Researcher: The target is the Streptomyces DNA translocase FtsK, possibly just one domain: MPRMATPSTPATVPPLERAIELVATRQHGAVSALQRWMRISFREANDLMNQMHQLGHVGPASGSRARDVYVRRCDQCGRIGKRAFTVLEAPGINPITVCTAKAACRKRWPKPLVDDAA

The starting nanobody, numbered sequentially along its chain, is: QVQLQESGGGLVQAGGSLRLSCTTSGLTFDDVRMSWFRQAPGEEREFVGAIFSLSGRTDYADSVKGRFTISRDNAKNTFYLQMNSLKTEDTAVYYCAAINLGTGDTWTLYAYWGQGTQVTVSS

Modelled complex:
């Protein structure tokens, strides 16, 4: 079976990958927020945030303030990156973050859920 | 022309389950994010969860994650919201929405709404 891009599987996702996903999606680099989201100790959350800083995903520690977040996550394909995201907005719906280049985004999609013969 | 119709709402005791359905027509080949929203009296409409129809990616509000699941039956052009472990704060009118993101290489954003179905969770 060829490898398929699938939605995250929470029980098997490493803590660092989950932390990156949460910070990039929620755009909030506070250690206390990560602690609450992942239900981990402050020390664990701080260690994850430092690892993200070493990877270039967030800014350095600055007292108790939230760190800058340098990455975003595409809601459609899951790509985490620093550039080329577009926020789609309309009245009555939550904003949708997508890759600016739709064609490139589509290459990362799993096989469609819907048969063409519908 | 796109039409959406919710069904499956009703009265259920806390801790119980319900499955809502959203039957669609006119929406078979578009890149669509199917979404569920809810609105309690006197409150603003709240996002519940979504699935992108072609990629299969899902997203859920924190308040429902782990309890609610969105799925699709392609043969019936129907999207579902499975609600488990219901709480009284889940009481609301639930709306399905289809957000058309376009079939070409350019993103579009057109939203189509259902009429809503009432869910009441009693203690």

Where does it sit?

Modeller: All structures and binding outcomes here are computed predictions, not experimental measurements. The nanobody's CDR3 covers target strand residues L88, I96 and V98 and reaches helix residues K102 and R106. CDR2 lies against target Q76 and W109, and the framework against target I93 and N94. This design is our initial reference.

Researcher: Trial 1 changes the binder's I to P at position 51 and W to F at position 107. What happens?

Modeller: The calculation strongly disfavors the pair, and no reliable pose emerges. Binder W107, in CDR3, packs against target L88, V98 and K102 and hydrogen-bonds to the C99 backbone, a bond F cannot donate. Binder I51 has no lasting contact, but proline could distort CDR2, so either mutation may be responsible.

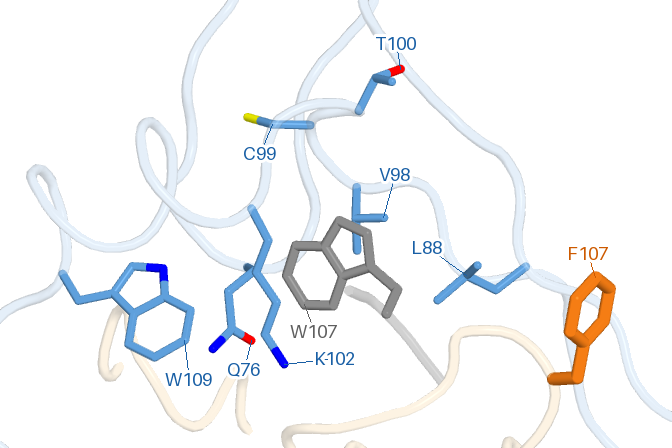
W to F at position 107, overlaid on the earlier pose near target L88, V98 and C99, with the old side chain gray, the new orange and target residues blue. These views use one predicted model apiece and draw its polar contacts as dashes; the text counts only contacts that most of the models share.

Researcher: Trial 2 has R to Y at position 57 and D to W at position 105.

Modeller: The modelled interaction gets weaker. In CDR2, Y57 packs on target R73, removing a like-charge pairing but giving up R57's packing along target Q76 to G78. In CDR3, W105 touches target A103 and loses D105's salt bridge to target R106, although binder D31 picks one up.

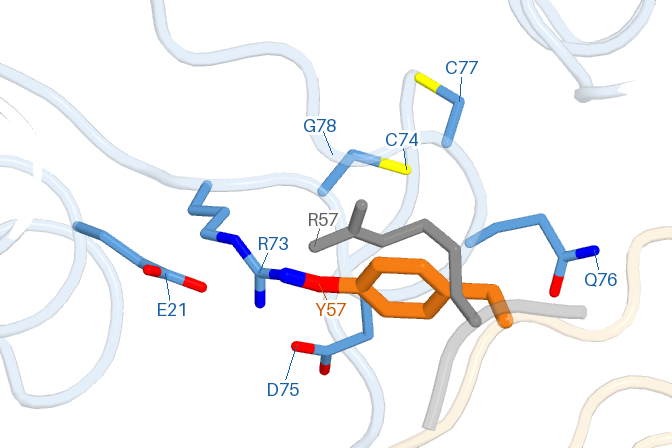
R to Y at position 57, beside target R73, Q76 and C77.

Researcher: What about trial 3, S to W at position 55 and W to E at position 107?

Modeller: This is predicted to impair binding severely, leaving no dependable pose. CDR2's small S55 hydrogen-bonds to the target Q76 backbone beside target W109 and P110, where tryptophan may not fit. E107 would also put a charge on a largely nonpolar patch.

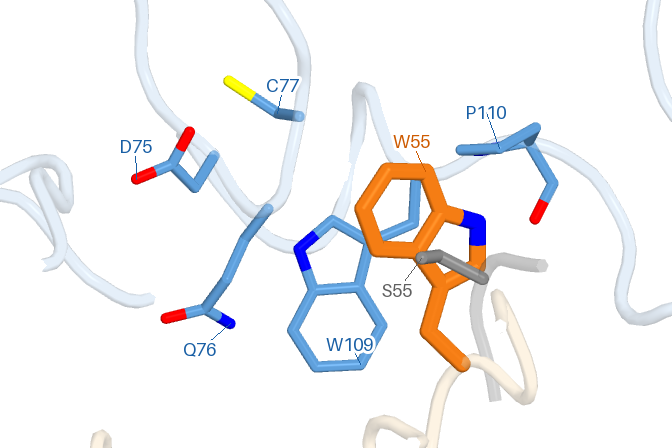
S to W at position 55, near target Q76, W109 and P110.

Researcher: Trial 4 makes G to Y at position 56 and L to N at position 109.

Modeller: The modelled interaction gets stronger, and this becomes the reference. In CDR3, N109 trades leucine's packing on target L88, E89, A90 and I93 for a hydrogen bond to the E89 backbone, which suits an amide. CDR2's Y56 only grazes target P112, where glycine had no lasting contact. Their contributions cannot be separated.

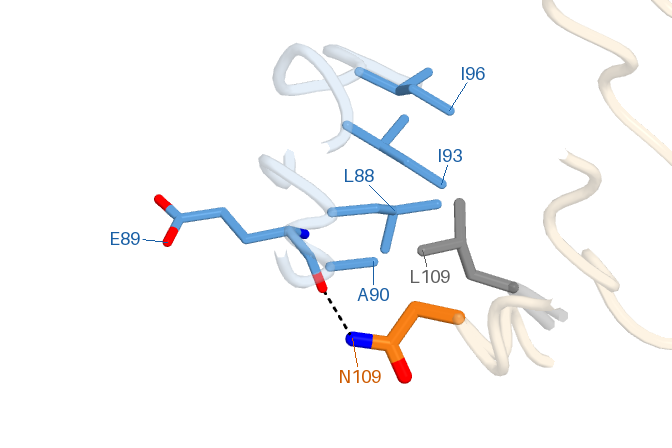
L to N at position 109, beside target L88, E89 and I93.

Researcher: Trial 5 brings R to G at position 57 and N to Q at position 109.

Modeller: Predicted binding is much weaker, and the pose moves. Glycine loses the hydrogen bonds that the reference's R57 makes to the backbone of target Q76 and C77. Q109 loses the bond to target E89, perhaps because its amide extends too far.

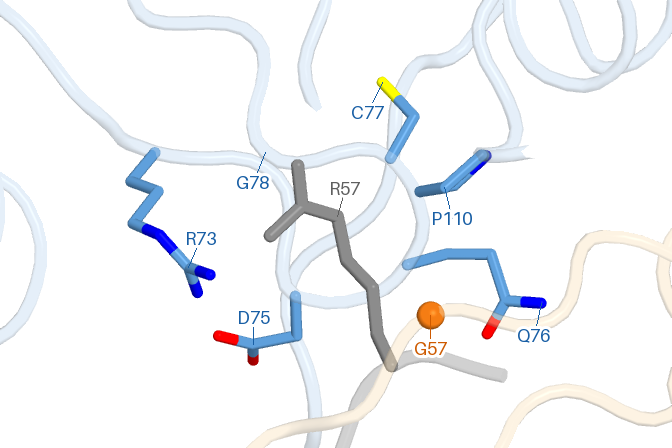
R to G at position 57, near target R73, Q76 and C77.

Researcher: And trial 6, S to G at position 55 with Y to L at position 56?

Modeller: The calculation heavily disfavors it. L56 packs on target P110, but G55 loses serine's hold on target Q76 and W109. In the shifted pose, binder D31 and R57 also lose hydrogen bonds to Q76, suggesting that these contacts depend on one another.

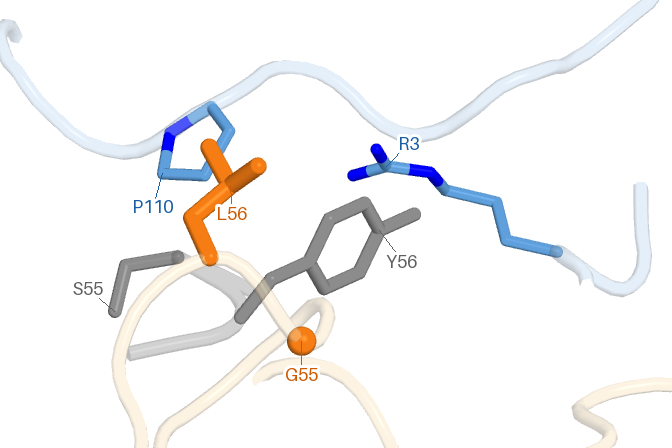
S to G at position 55 and Y to L at position 56, with the old binder overlaid on the new pose, near target R3 and P110.

Researcher: Trial 7 combines W to Y at position 107 and A to V at position 111.

Modeller: The pair is predicted to improve binding and becomes the reference. Y107 keeps the hydrogen bond to the target C99 backbone and packing on L88, V98 and K102, and reaches T86 and T100. CDR3's V111 packs on target A90 and I93, which alanine only brushed. Binder T106 gains a backbone bond to target K102, while binder D31 loses its salt bridge there. Either mutation could supply the gain.

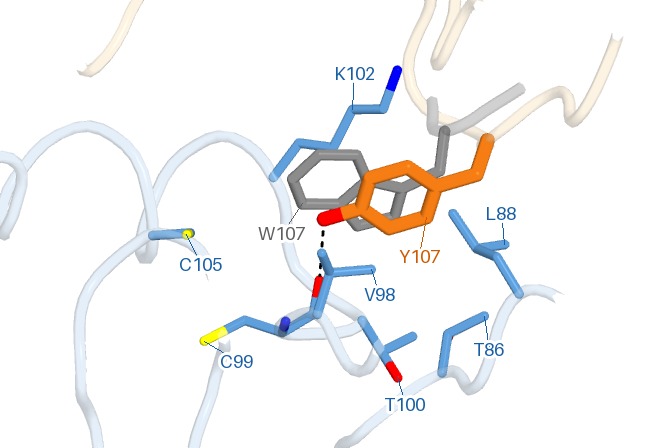
W to Y at position 107, among target T86, L88, V98, C99 and K102.

Researcher: Trial 8 is T to E at position 103 and Y to V at position 107.

Modeller: Binding is predicted to weaken. CDR3's E103, like threonine, hardly meets target K102. V107 keeps none of tyrosine's contacts, probably being too short. The binder repositions, and its G102, G104 and T106 lose their backbone bonds to K102.

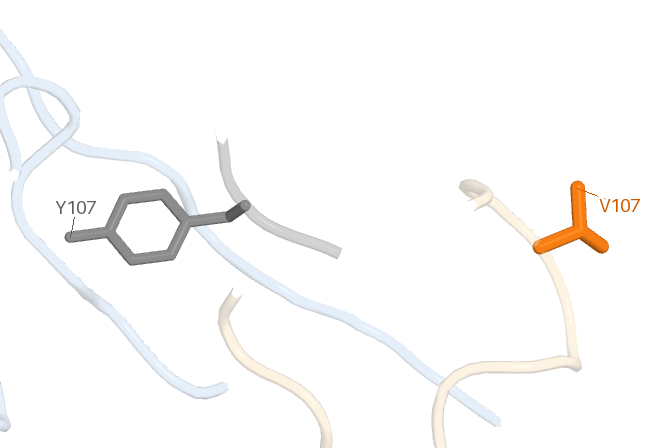
Y to V at position 107, with the old binder overlaid on the new pose and no target residue near enough to draw.

Researcher: How does trial 9 fare, with D to E at position 31 and Y to H at position 107?

Modeller: It is disfavored by the calculation. In CDR1, the longer E31 forms a salt bridge with target K102, whereas D31 bonds to target Q76. But H107 finds no stable contact, the pose shifts, and binder G102 and G104 release K102.

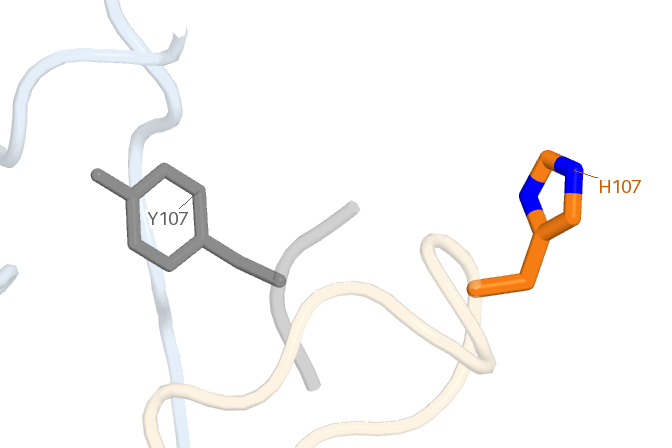
Y to H at position 107, with the old binder overlaid on the new pose and no target residue in range.

Researcher: Trial 10 uses F to Q at position 52 and Y to I at position 107.

Modeller: The modelled interaction gets far weaker, with no trustworthy pose. CDR2's F52 packs on target D75, Q76 and V98, and binder Y107 also covers V98. Removing both rings plausibly strips too much packing from this patch.

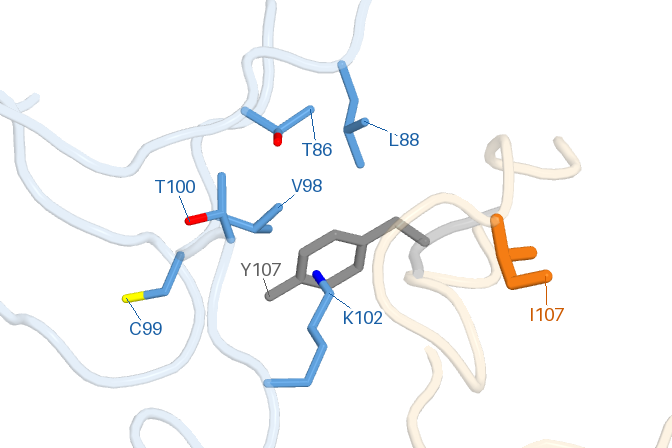
Y to I at position 107, near target L88, V98 and K102.

Researcher: Trial 11 takes Y to W at position 107 and N to L at position 109.

Modeller: Restoring these starting residues is predicted to impair binding. Both recover their original contacts, but asparagine's bond to the target E89 backbone goes, and in the altered pose binder S55 lets go of target Q76. This supports Y107 and N109 as a pair.

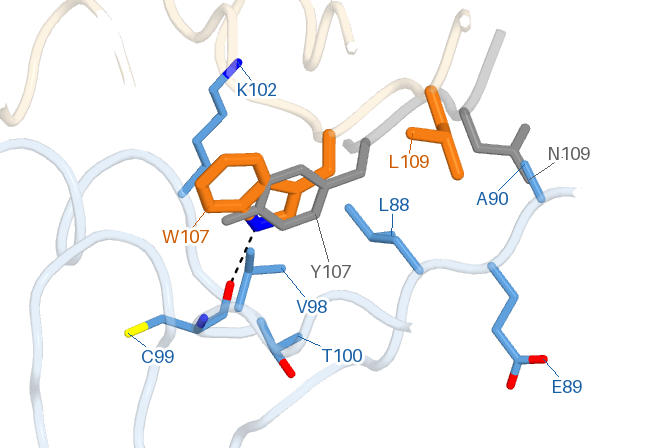
Y to W at position 107 and N to L at position 109, beside target L88, E89 and V98.

Researcher: In trial 12, it is G to Q at position 104 and Y to H at position 107.

Modeller: The calculation disfavors this. CDR3's Q104 merely skims target T86, losing glycine's backbone bond to target K102. H107 again has no lasting contact, so a small polar ring seems insufficient. The pose shifts, and binder Y110 replaces N109 in bonding to target E89.

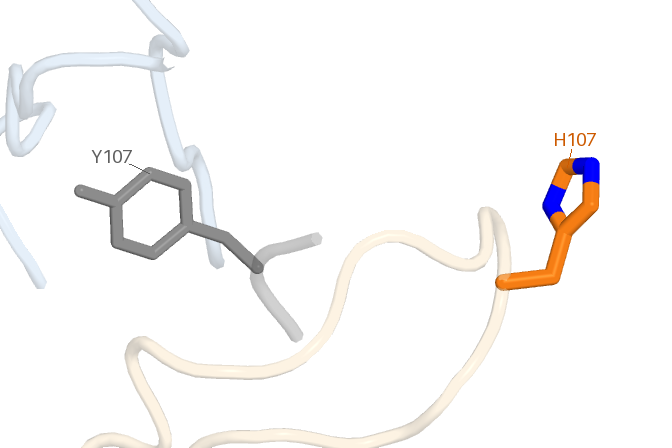
Y to H at position 107, with the old binder overlaid on the new pose and no target residue nearby.

Researcher: Trial 13 has L to I at position 54 and T to N at position 106.

Modeller: The modelled interaction weakens. CDR2's I54 packs on target W109 as leucine does, but CDR3's N106 loses threonine's backbone bond to target K102. That may reflect a change in loop shape.

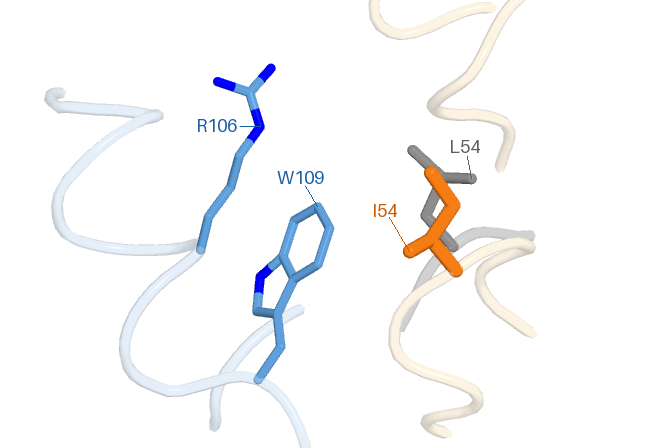
L to I at position 54, near target R106 and W109.

Researcher: What of trial 14, Y to L at position 107 and N to A at position 109?

Modeller: Together they are predicted to impair binding. Both new residues make backbone-to-backbone bonds with target E89, but tyrosine's packing and its bond to target C99 vanish. Binder L101 now packs on target L88 and I96, and it and binder G102 and G104 lose their bonds to target K102.

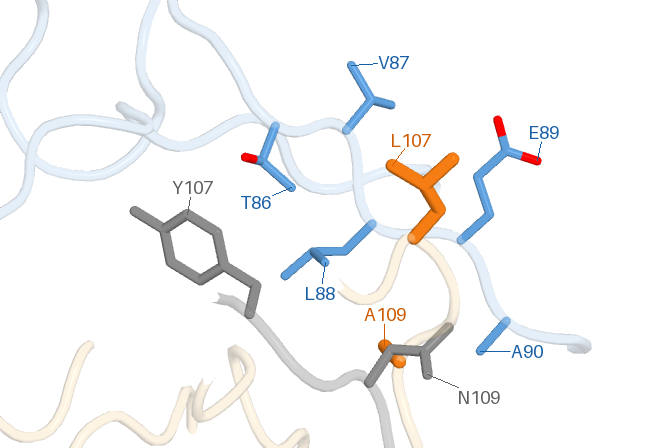
Y to L at position 107 and N to A at position 109, with the old binder overlaid on the new pose, beside target L88, E89 and A90.

Researcher: Trial 15 pairs L to N at position 101 with Y to W at position 107.

Modeller: Predicted binding falls sharply. CDR3's N101 loses leucine's backbone bond to target K102. W107 still packs on target L88 and V98 but here misses the C99 backbone. These losses do not fully explain so large a drop.

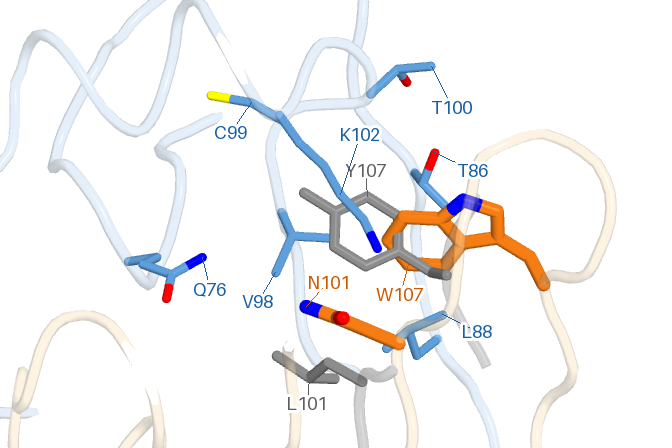
L to N at position 101 and Y to W at position 107, near target L88, V98 and K102.

Researcher: Trial 16 makes D to Q at position 31 and S to E at position 55.

Modeller: The calculation strongly disfavors it and settles on no credible pose. Binder D31 and S55 both hydrogen-bond to target Q76, and longer side chains may spoil that geometry.

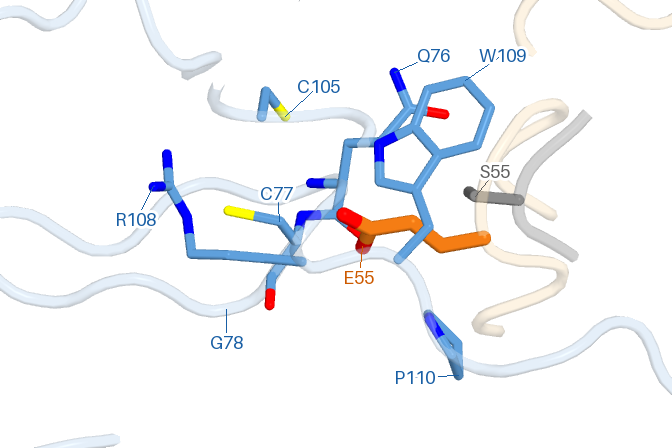
S to E at position 55, overlaid on the earlier pose near target Q76, W109 and P110.

Researcher: Which design is best overall?

Modeller: The one from trial 7, carrying Y56, Y107, N109 and V111. It has a confidently modelled interface and is predicted to bind better than the start: QVQLQESGGGLVQAGGSLRLSCTTSGLTFDDVRMSWFRQAPGEEREFVGAIFSLSYRTDYADSVKGRFTISRDNAKNTFYLQMNSLKTEDTAVYYCAAINLGTGDTYTNYVYWGQGTQVTVSS

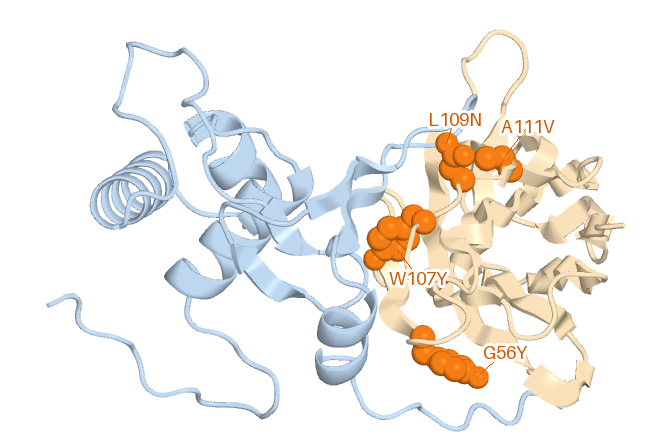
The final complex, with the target pale blue, the binder pale orange and side chains that differ from the start as orange spheres.

Researcher: So what does this target want?

Modeller: The predictions favor a large aromatic at binder position 107 that covers target L88 and V98 and donates a hydrogen bond to the C99 backbone, with tyrosine in the best design. They favor a CDR3 whose backbone grips target K102 through positions 101, 102, 104 and 106, a short amide at 109 for the target E89 backbone, and nonpolar packing around target I93 from binder V111, I99, F37 and W113. Around target Q76, they favor keeping the binder's short polar D31 and S55, aromatic F52 and hydrogen-bonding R57.

The calculation disfavors designs with smaller or charged residues at 107, bulk or glycine at 55, or mutations that loosen CDR3 from target K102. Because every trial pairs two mutations, each single-position preference remains an inference.